# Mutating a nanobody against the MPN domain of XF_0148

The target is the MPN domain of XF_0148, a UPF0758 family protein from the bacterium Xylella fastidiosa.

Target sequence: SIHDPISAGRYFAQRLRANPNEVFAVLFLDNRHRAISFEELFHGTINGAEVHPREVVRRALTLNAAAVIVGHNHPSGNREPSPADRMITQRLKNALDLIDVRLVDHFVIGDGAPVSFAEHGWL

Starting nanobody: EVQLVESGGGLVQPGGSLRLSCTASGMINSDYAMGWYRQAPGNQRELAATILGDEDTKYADSVKGRFTISRDKNTVYLQMNSLKPEDTAVYYCHLVDFKSDPVIPQYWGQGTQVTVSS

Predicted starting complex, target first:
Amino acid sequence: SIHDPISAGRYFAQRLRANPNEVFAVLFLDNRHRAISFEELFHGTINGAEVHPREVVRRALTLNAAAVIVGHNHPSGNREPSPADRMITQRLKNALDLIDVRLVDHFVIGDGAPVSFAEHGWL
Amino acid sequence: EVQLVESGGGLVQPGGSLRLSCTASGMINSDYAMGWYRQAPGNQRELAATILGDEDTKYADSVKGRFTISRDKNTVYLQMNSLKPEDTAVYYCHLVDFKSDPVIPQYWGQGTQVTVSS
């Protein structure tokens, strides 16, 4: 099970850091916080035009998820979330709340330790 | 404007069944989620069931196995079996248009009372 921010961040880093392109991934969780599926849903960039909350919602419903953790990498190594990262995080939270699925955290993967939105109070 | 017309509530004994329906009008596309939230006196409104398209469903743990949500075009049905007193609530039809961007519109019905009492 994924029970804390350090292990969740490490999980995303292991899966995404080496990717040469930006990838936005979602870890779907059941109501006991056990991983159901890890899915790389969007490729390229994470600006608002390329990350679609509807697809995350659709997958969450199909998988009967109770919660999600999301994350993306910056191939540049930059760990700082962009204004677009903040905006899409809020849009995802709002969309998932409408179907009672909790957005637990968003990790930005660059050089060094993953950056957690939740730890910084950005959620 | 999107309008939701609900029907099917009422009074029933424990163990009984009811079927709620909700018809959406004014939608341009069929790519939206519809479902039911419920609110008992003194409680916050909670999701009971929702369906996206015609197969992607989610149920509250408290109703799994007893409630079934289904959809025929722009009408959604909630079949409620093995009703318990704790199911007593106002049930609100809820529609979310996930295809709209950047604002995701949501719409609410007027609510229908379901009362489970011996």

The site is largely helical. One stretch of the target presents Val57 and Leu61 beside the positively charged Arg54 and Arg58. Another runs from Arg91 through the nonpolar Ala95, Leu98 and Ile99 into a loop at Asp100.

In the starting binder, Asp31 of CDR1 pairs with target Arg54, CDR2 gathers around target Leu61, and Phe98 of CDR3 spans both stretches. Numbering is sequential along each chain and follows no antibody scheme. Every verdict on binding comes from a prediction, and the structures too are computed rather than measured. Each mutant is made from, and compared with, the best design so far, called the incumbent.

## D56N, K58N and I104L

Together, D56N, K58N and I104L are expected to hurt badly. In the incumbent, binder Asp56 hydrogen-bonds to target Thr62, Lys58 reaches past target Leu61 to the backbone of Asp100, and Ile104 rests on target Ala95 and Leu98. The mutant cannot be placed reliably, so its contacts are unknown. Asparagine may be too short to replace the lysine.

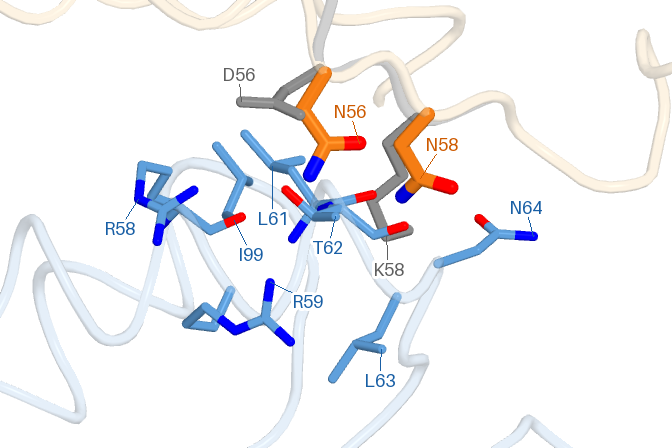
K58N and D56N, overlaid on the incumbent's pose near target Arg58, Leu61, Thr62 and Ile99, with old side chains gray, new ones orange and target residues blue. The close-ups each come from a single predicted structure, whose polar contacts are dashed; only those that persist from model to model count as bonds in the text.

## D31N and T50D

A large loss is also expected from D31N with T50D, which leaves the binding mode uncertain. The first mutation removes the charge that binder Asp31 offers target Arg54. The second puts a carboxylate where binder Thr50 grazes target Leu61 and Ile99, neighbours that cannot compensate a charge for lost water. Either could be responsible.

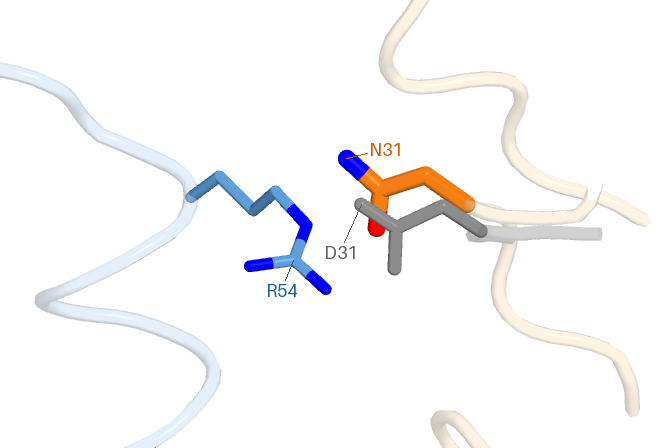
D31N beside target Arg54, superimposed on the incumbent's pose.

## T50L, D56E and D101S

The combination of T50L, D56E and D101S is expected to make little difference, and the incumbent stays. Binder Leu50 fits against target Leu61 and Ile99 more fully than threonine does. Glu56 trades the hydrogen bond to target Thr62 for a salt bridge with target Arg58, while Ser101 gives up the salt bridge to target Arg91. Gains and losses may cancel.

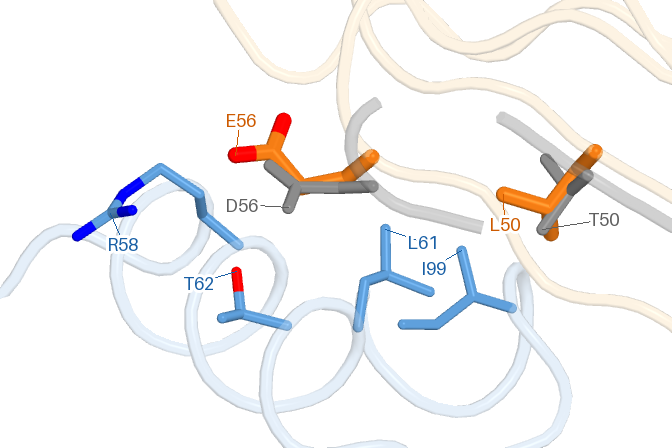
D56E and T50L with target Arg58, Leu61, Thr62 and Ile99.

## T50D and K58R

Pairing T50D with K58R is expected to hurt severely, and no dependable pose emerges. Arginine preserves the charge and long reach of binder Lys58, which bonds to the backbone of target Asp100. Aspartate at binder position 50 is the likelier culprit: both mutants carrying it fare badly, whereas leucine is tolerated beside target Leu61 and Ile99.

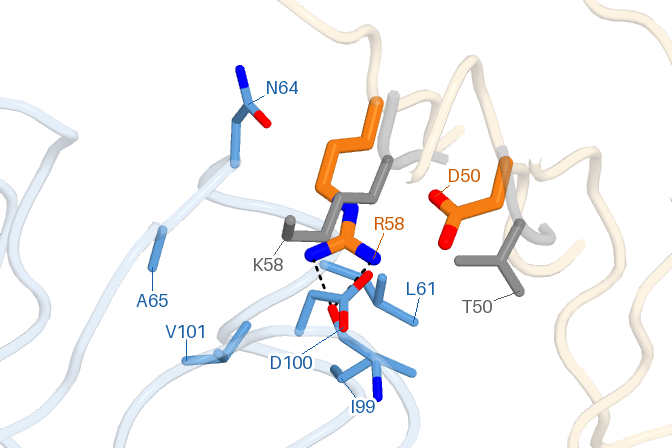
K58R and T50D with target Leu61, Asn64, Ala65 and Ile99 through Val101.

## D56S, F98Y and D101P

The mutant bearing D56S, F98Y and D101P is predicted to bind far less well. Binder Phe98 sits among target Arg54, Val57, Ala95 and Ile99, where an added hydroxyl might lack a partner. The other mutations remove the carboxylates that engage target Thr62 and Arg91, and proline also constrains CDR3. Without a trustworthy structure, these explanations remain guesses.

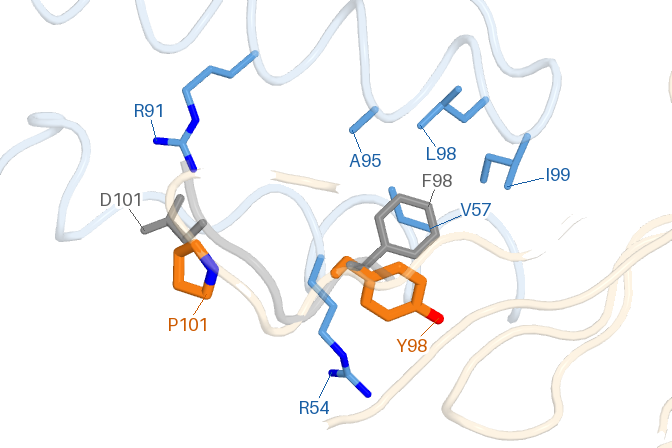
F98Y and D101P, laid onto the incumbent's pose among target Arg54, Val57, Arg91, Ala95, Leu98 and Ile99.

## A33L and D56G

A33L with D56G is expected to help, and this mutant becomes the incumbent. Binder Ala33 makes no steady contact, but leucine reaches target Ile99. Gly56 surrenders the hydrogen bond to target Thr62 and only brushes Leu61.

Nearby, binder Leu52 gains contact with target Arg54, and binder Lys58 bonds to the backbone of target Ile99 while leaving Val101. Binder Phe98 loses target Ala95, and binder Asp61 loses its bond to target Asn31. Added nonpolar burial and a more pliable CDR2 could both contribute, but neither mutation is tested alone.

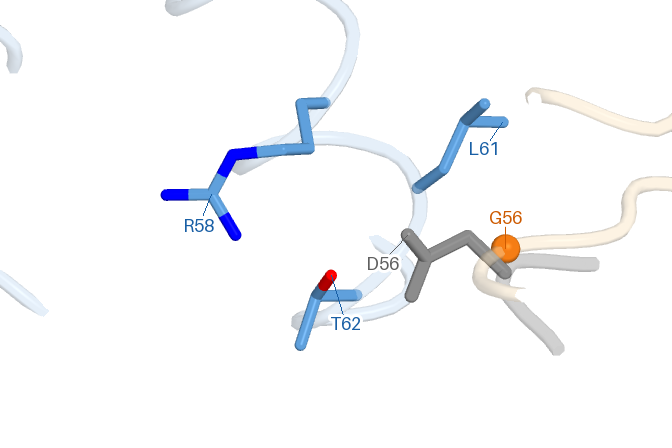
D56G beside target Arg58, Leu61 and Thr62.

## D31L, L33H and F98L

Introducing D31L, L33H and F98L is expected to hurt greatly. The binder loses its charged partner for target Arg54, places a polar ring where Leu33 meets target Ile99, and gives up the aromatic ring lying against target Arg54 and Val57. Any of these could explain why its placement becomes unreliable.

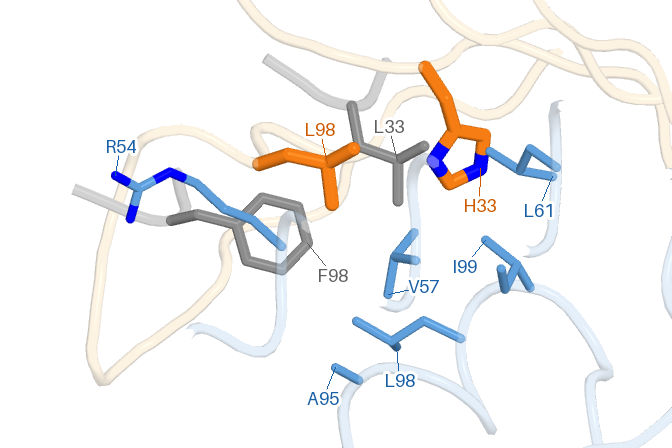
F98L and L33H with target Arg54, Val57, Leu61, Ala95, Leu98 and Ile99.

## L52N, G56Y, K58R and Q106Y

A steep decline is predicted for L52N, G56Y, K58R and Q106Y, with no clear docking arrangement. In the incumbent, binder Leu52 lies across target Arg54, Val57, Arg58 and Leu61, a surface that polar asparagine probably covers poorly. The tyrosines add bulk where binder Gly56 and Gln106 only skim target Leu61 and Leu98, respectively.

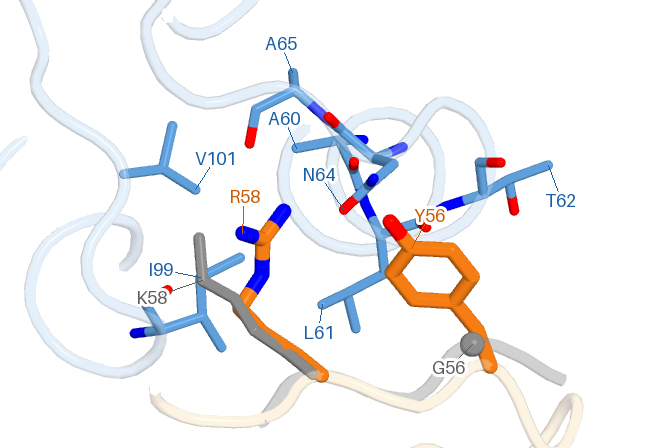
K58R and G56Y, overlaid on the incumbent's pose near target Leu61, Thr62, Asn64, Ala65 and Ile99.

## L52E and V96S

L52E and V96S are expected to hurt heavily. Glutamate might seem suited to target Arg54 and Arg58, but binder Leu52 also covers target Val57 and Leu61. Serine, meanwhile, replaces the valine touching target Leu98. The new contacts cannot be read with confidence, though lost nonpolar packing is a plausible cause.

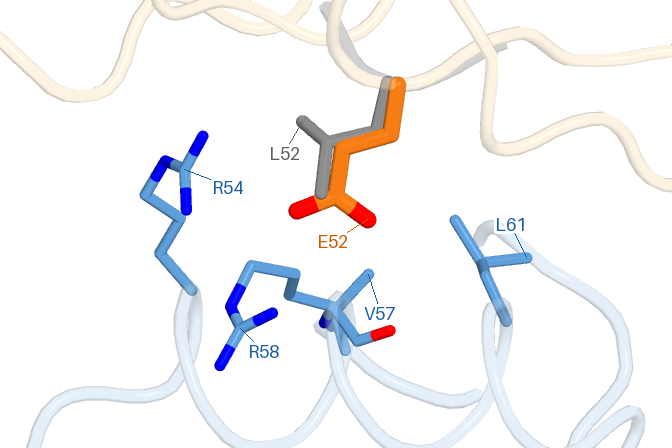
L52E, set onto the incumbent's pose among target Arg54, Val57, Arg58 and Leu61.

## L52F, K58R and D101N

The set L52F, K58R and D101N is expected neither to help nor to hurt, and is not kept. Binder Phe52 retains contact with target Arg58 and Leu61 but loses Arg54 and Val57. The binder's new Arg58 bonds to the target backbone at Ala65 and Ile99, where lysine uses Ile99 and Asp100. Binder Asn101 replaces the salt bridge to target Arg91 with a hydrogen bond. Position 52 appears to accept a different nonpolar shape.

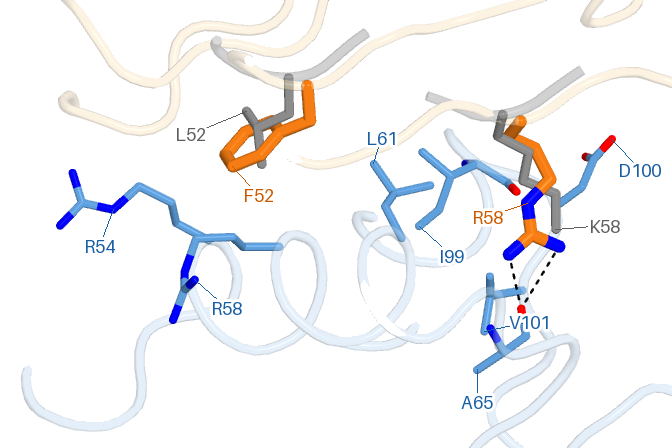
K58R and L52F with target Arg54, Arg58, Leu61, Ala65, Ile99 and Asp100.

## L33I, E55D, K58Y and D101E

Combining L33I, E55D, K58Y and D101E is expected to hurt sharply, leaving the pose unresolved. Isoleucine moves the branch point of the side chain facing target Ile99. The acid swaps alter the reach of binder Glu55 and Asp101, which form salt bridges with target Arg58 and Arg91. Tyrosine probably cannot reproduce lysine's bonds to the target backbone, but the blame cannot be apportioned.

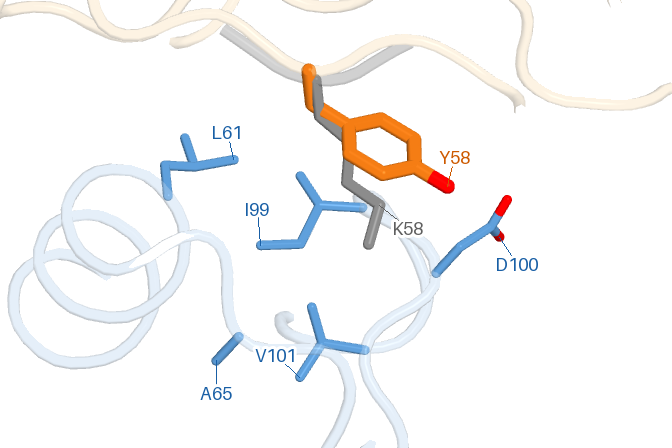
K58Y, superimposed on the incumbent's pose by target Leu61, Ala65 and Ile99 through Val101.

## L52E, G56W and I104F

With L52E, G56W and I104F, predicted binding is much poorer and no credible complex results. A charge again replaces binder Leu52 over target Val57 and Leu61. Large rings also arrive where binder Gly56 lightly meets target Leu61 and binder Ile104 grazes target Pro53 and Ala95, so crowding may add to the cost.

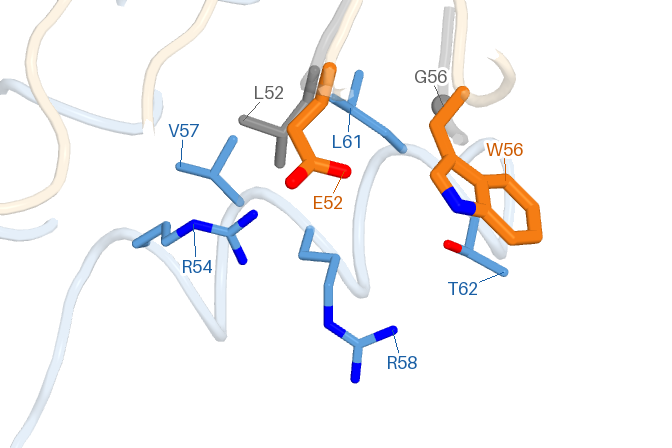
L52E and G56W, laid onto the incumbent's pose with target Arg54, Val57, Arg58, Leu61 and Thr62.

## K58R, D101N and P102N

K58R, D101N and P102N are expected to help, and all are carried forward. Binder Arg58 keeps lysine's contacts with target Leu61, Ile99 and Asp100, and its broad guanidinium group allows further hydrogen bonds, to target Asn64 and the backbone of Ala65. Binder Asn101 leaves target Arg91, bonding instead to target His52 and the backbone of Val51 and touching Pro53. Binder Asn102 lies against target Arg91, as proline does, and adds a hydrogen bond.

K58R and D101N give no net gain alongside L52F, so the benefit seems to depend on adding Asn102, retaining Leu52, or both.

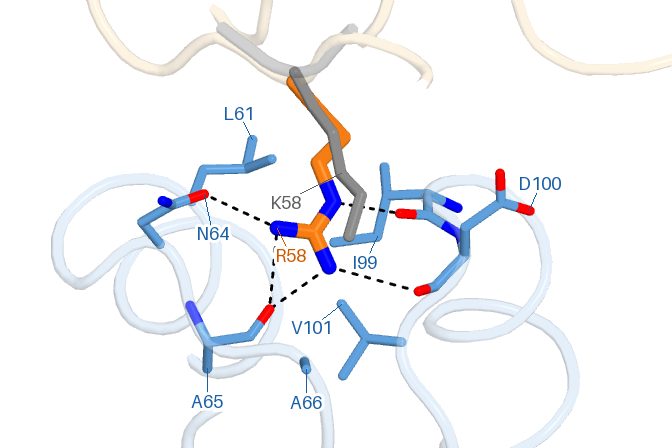
K58R with target Leu61, Asn64 through Ala66 and Ile99 through Val101.

## R58H and N102L

R58H together with N102L is expected to hurt. Binder His58 makes only glancing contact with target Leu61, Ile99 and Asp100, and arginine's hydrogen bonds disappear. Binder Leu102 still touches target Arg91 and bonds to it through the main chain, while binder Asn101 gains a bond to the backbone of target Ala49. Histidine's shorter reach is therefore the more likely cause.

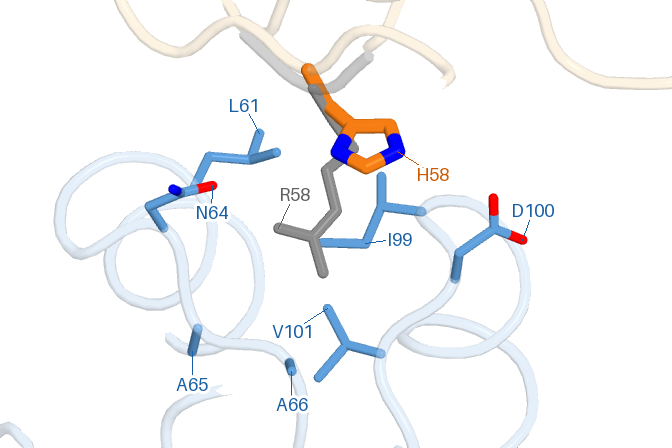
R58H with target Leu61, Asn64, Ala65, Ile99 and Asp100.

## L33T, L52R and N102W

Severe harm is expected from L33T, L52R and N102W, and the mutant's orientation is uncertain. Threonine offers target Ile99 less nonpolar surface than binder Leu33 does. Arginine brings positive charge to where binder Leu52 meets target Arg58 and Leu61, possibly causing repulsion. Tryptophan removes the amide at binder position 102, a hydrogen-bonding partner of target Arg91.

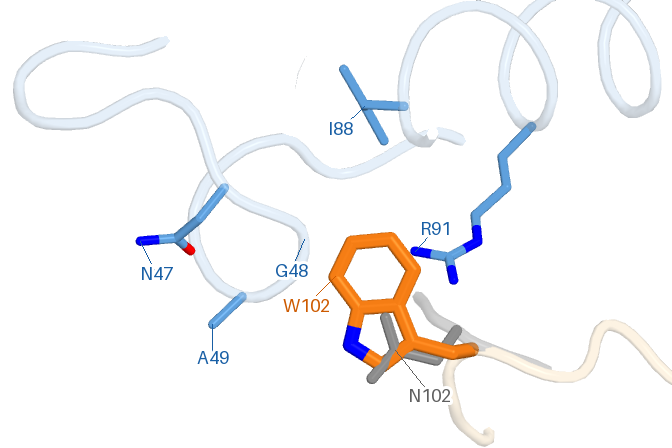
N102W, overlaid on the incumbent's pose near target Asn47, Gly48, Ala49, Ile88 and Arg91.

## G56P, H94W, V103T and I104S

Taken together, G56P, H94W, V103T and I104S are expected to help, giving a new incumbent. Binder Pro56 and Trp94 turn marginal contacts into packing against target Leu61 and Leu98, respectively. Binder Ser104 exchanges isoleucine's contact with target Pro53 for a hydrogen bond to target Arg91, which Thr103 just reaches.

Elsewhere, binder Leu33, Thr50 and Phe98 gain contact with target Val57, Ile99 and Pro53, in that order. Binder Leu52 and Val96 relinquish target Leu61 and Leu98, and binder Arg58 loses its bond to target Asp100. The new rings may cover those target leucines better, although the gain belongs to the whole set.

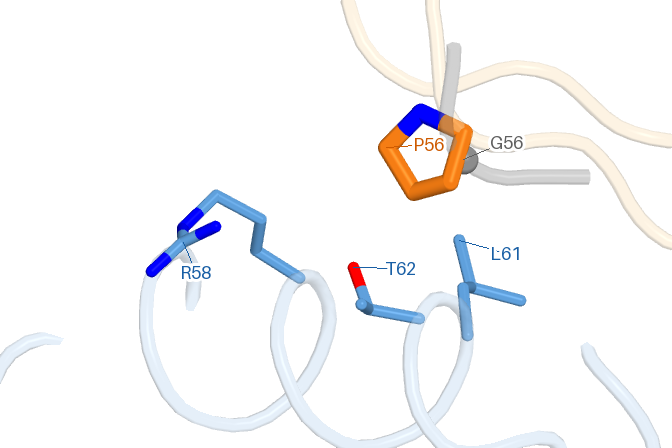
G56P beside target Arg58, Leu61 and Thr62.

## W94H and T103G

The reversal W94H, combined with T103G, is expected to hurt. Binder His94 still contacts target Leu98, but binder Trp108 no longer does, and Gly103 loses the faint contact with target Arg91. Binder Leu33 and Thr50 withdraw from target Val57 and Ile99, although binder Leu52 regains target Leu61 and binder Arg58 its bond to target Asp100. The larger indole may support the surrounding packing, or glycine may loosen CDR3.

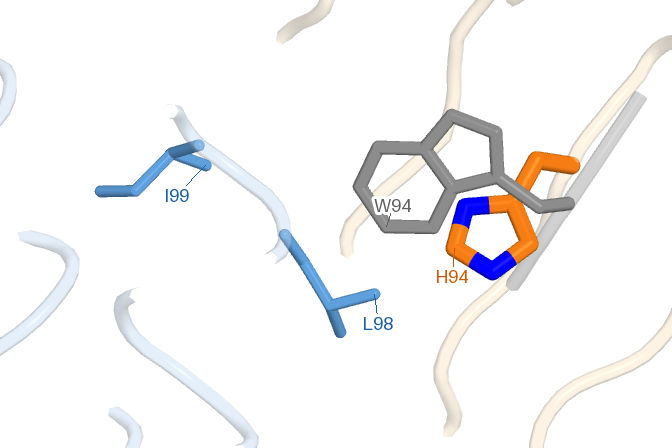
W94H beside target Leu98 and Ile99.

## The resulting design

The best design overall carries A33L, D56P (by way of glycine), K58R, H94W, D101N, P102N, V103T and I104S. It is predicted to bind far better than the starting nanobody, and its interface is modelled with confidence.

Final sequence: EVQLVESGGGLVQPGGSLRLSCTASGMINSDYLMGWYRQAPGNQRELAATILGDEPTRYADSVKGRFTISRDKNTVYLQMNSLKPEDTAVYYCWLVDFKSNNTSPQYWGQGTQVTVSS

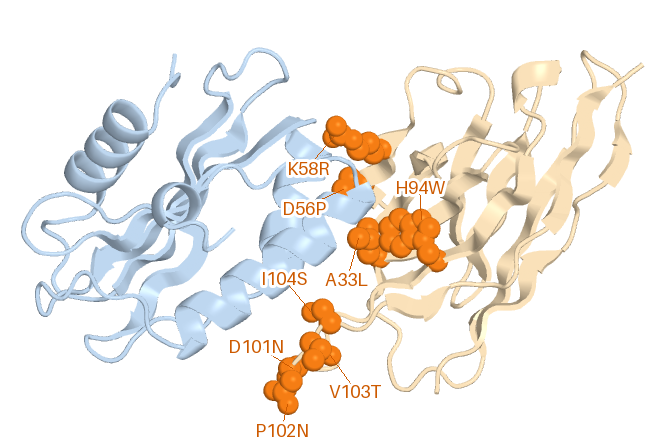
The whole final complex, with the target pale blue, the binder pale orange and side chains that differ from the start as orange spheres.

## What this target wants from a binder

The predictions favor nonpolar cover for target Val57, Leu61, Leu98 and Ile99. Binder Leu33, Leu52 and Phe98 surround target Val57, and Pro56 lies on target Leu61. Binder Trp94 joins Tyr37, Gln106 and Trp108 around target Leu98, while Leu33, Leu47 and an uncharged residue at position 50 meet target Ile99.

Around this patch, they favor polar groups with suitable reach: an acid at binder position 31 for target Arg54, a long hydrogen-bond donor such as arginine at 58 for the target backbone at Ala65 and Ile99, and small polar residues across 101 to 104 near target Arg91. A salt bridge to that arginine appears dispensable.

The clearest things to avoid are aspartate at binder position 50 and polar or charged residues at 52, despite the nearby target arginines. Predictions are also poorer for mutants that replace binder Asp31 or Phe98, put histidine, isoleucine or threonine at 33, place large aromatics at 56, or use asparagine, histidine or tyrosine at 58. Every mutation is tested in company, so these preferences are inferences from combinations.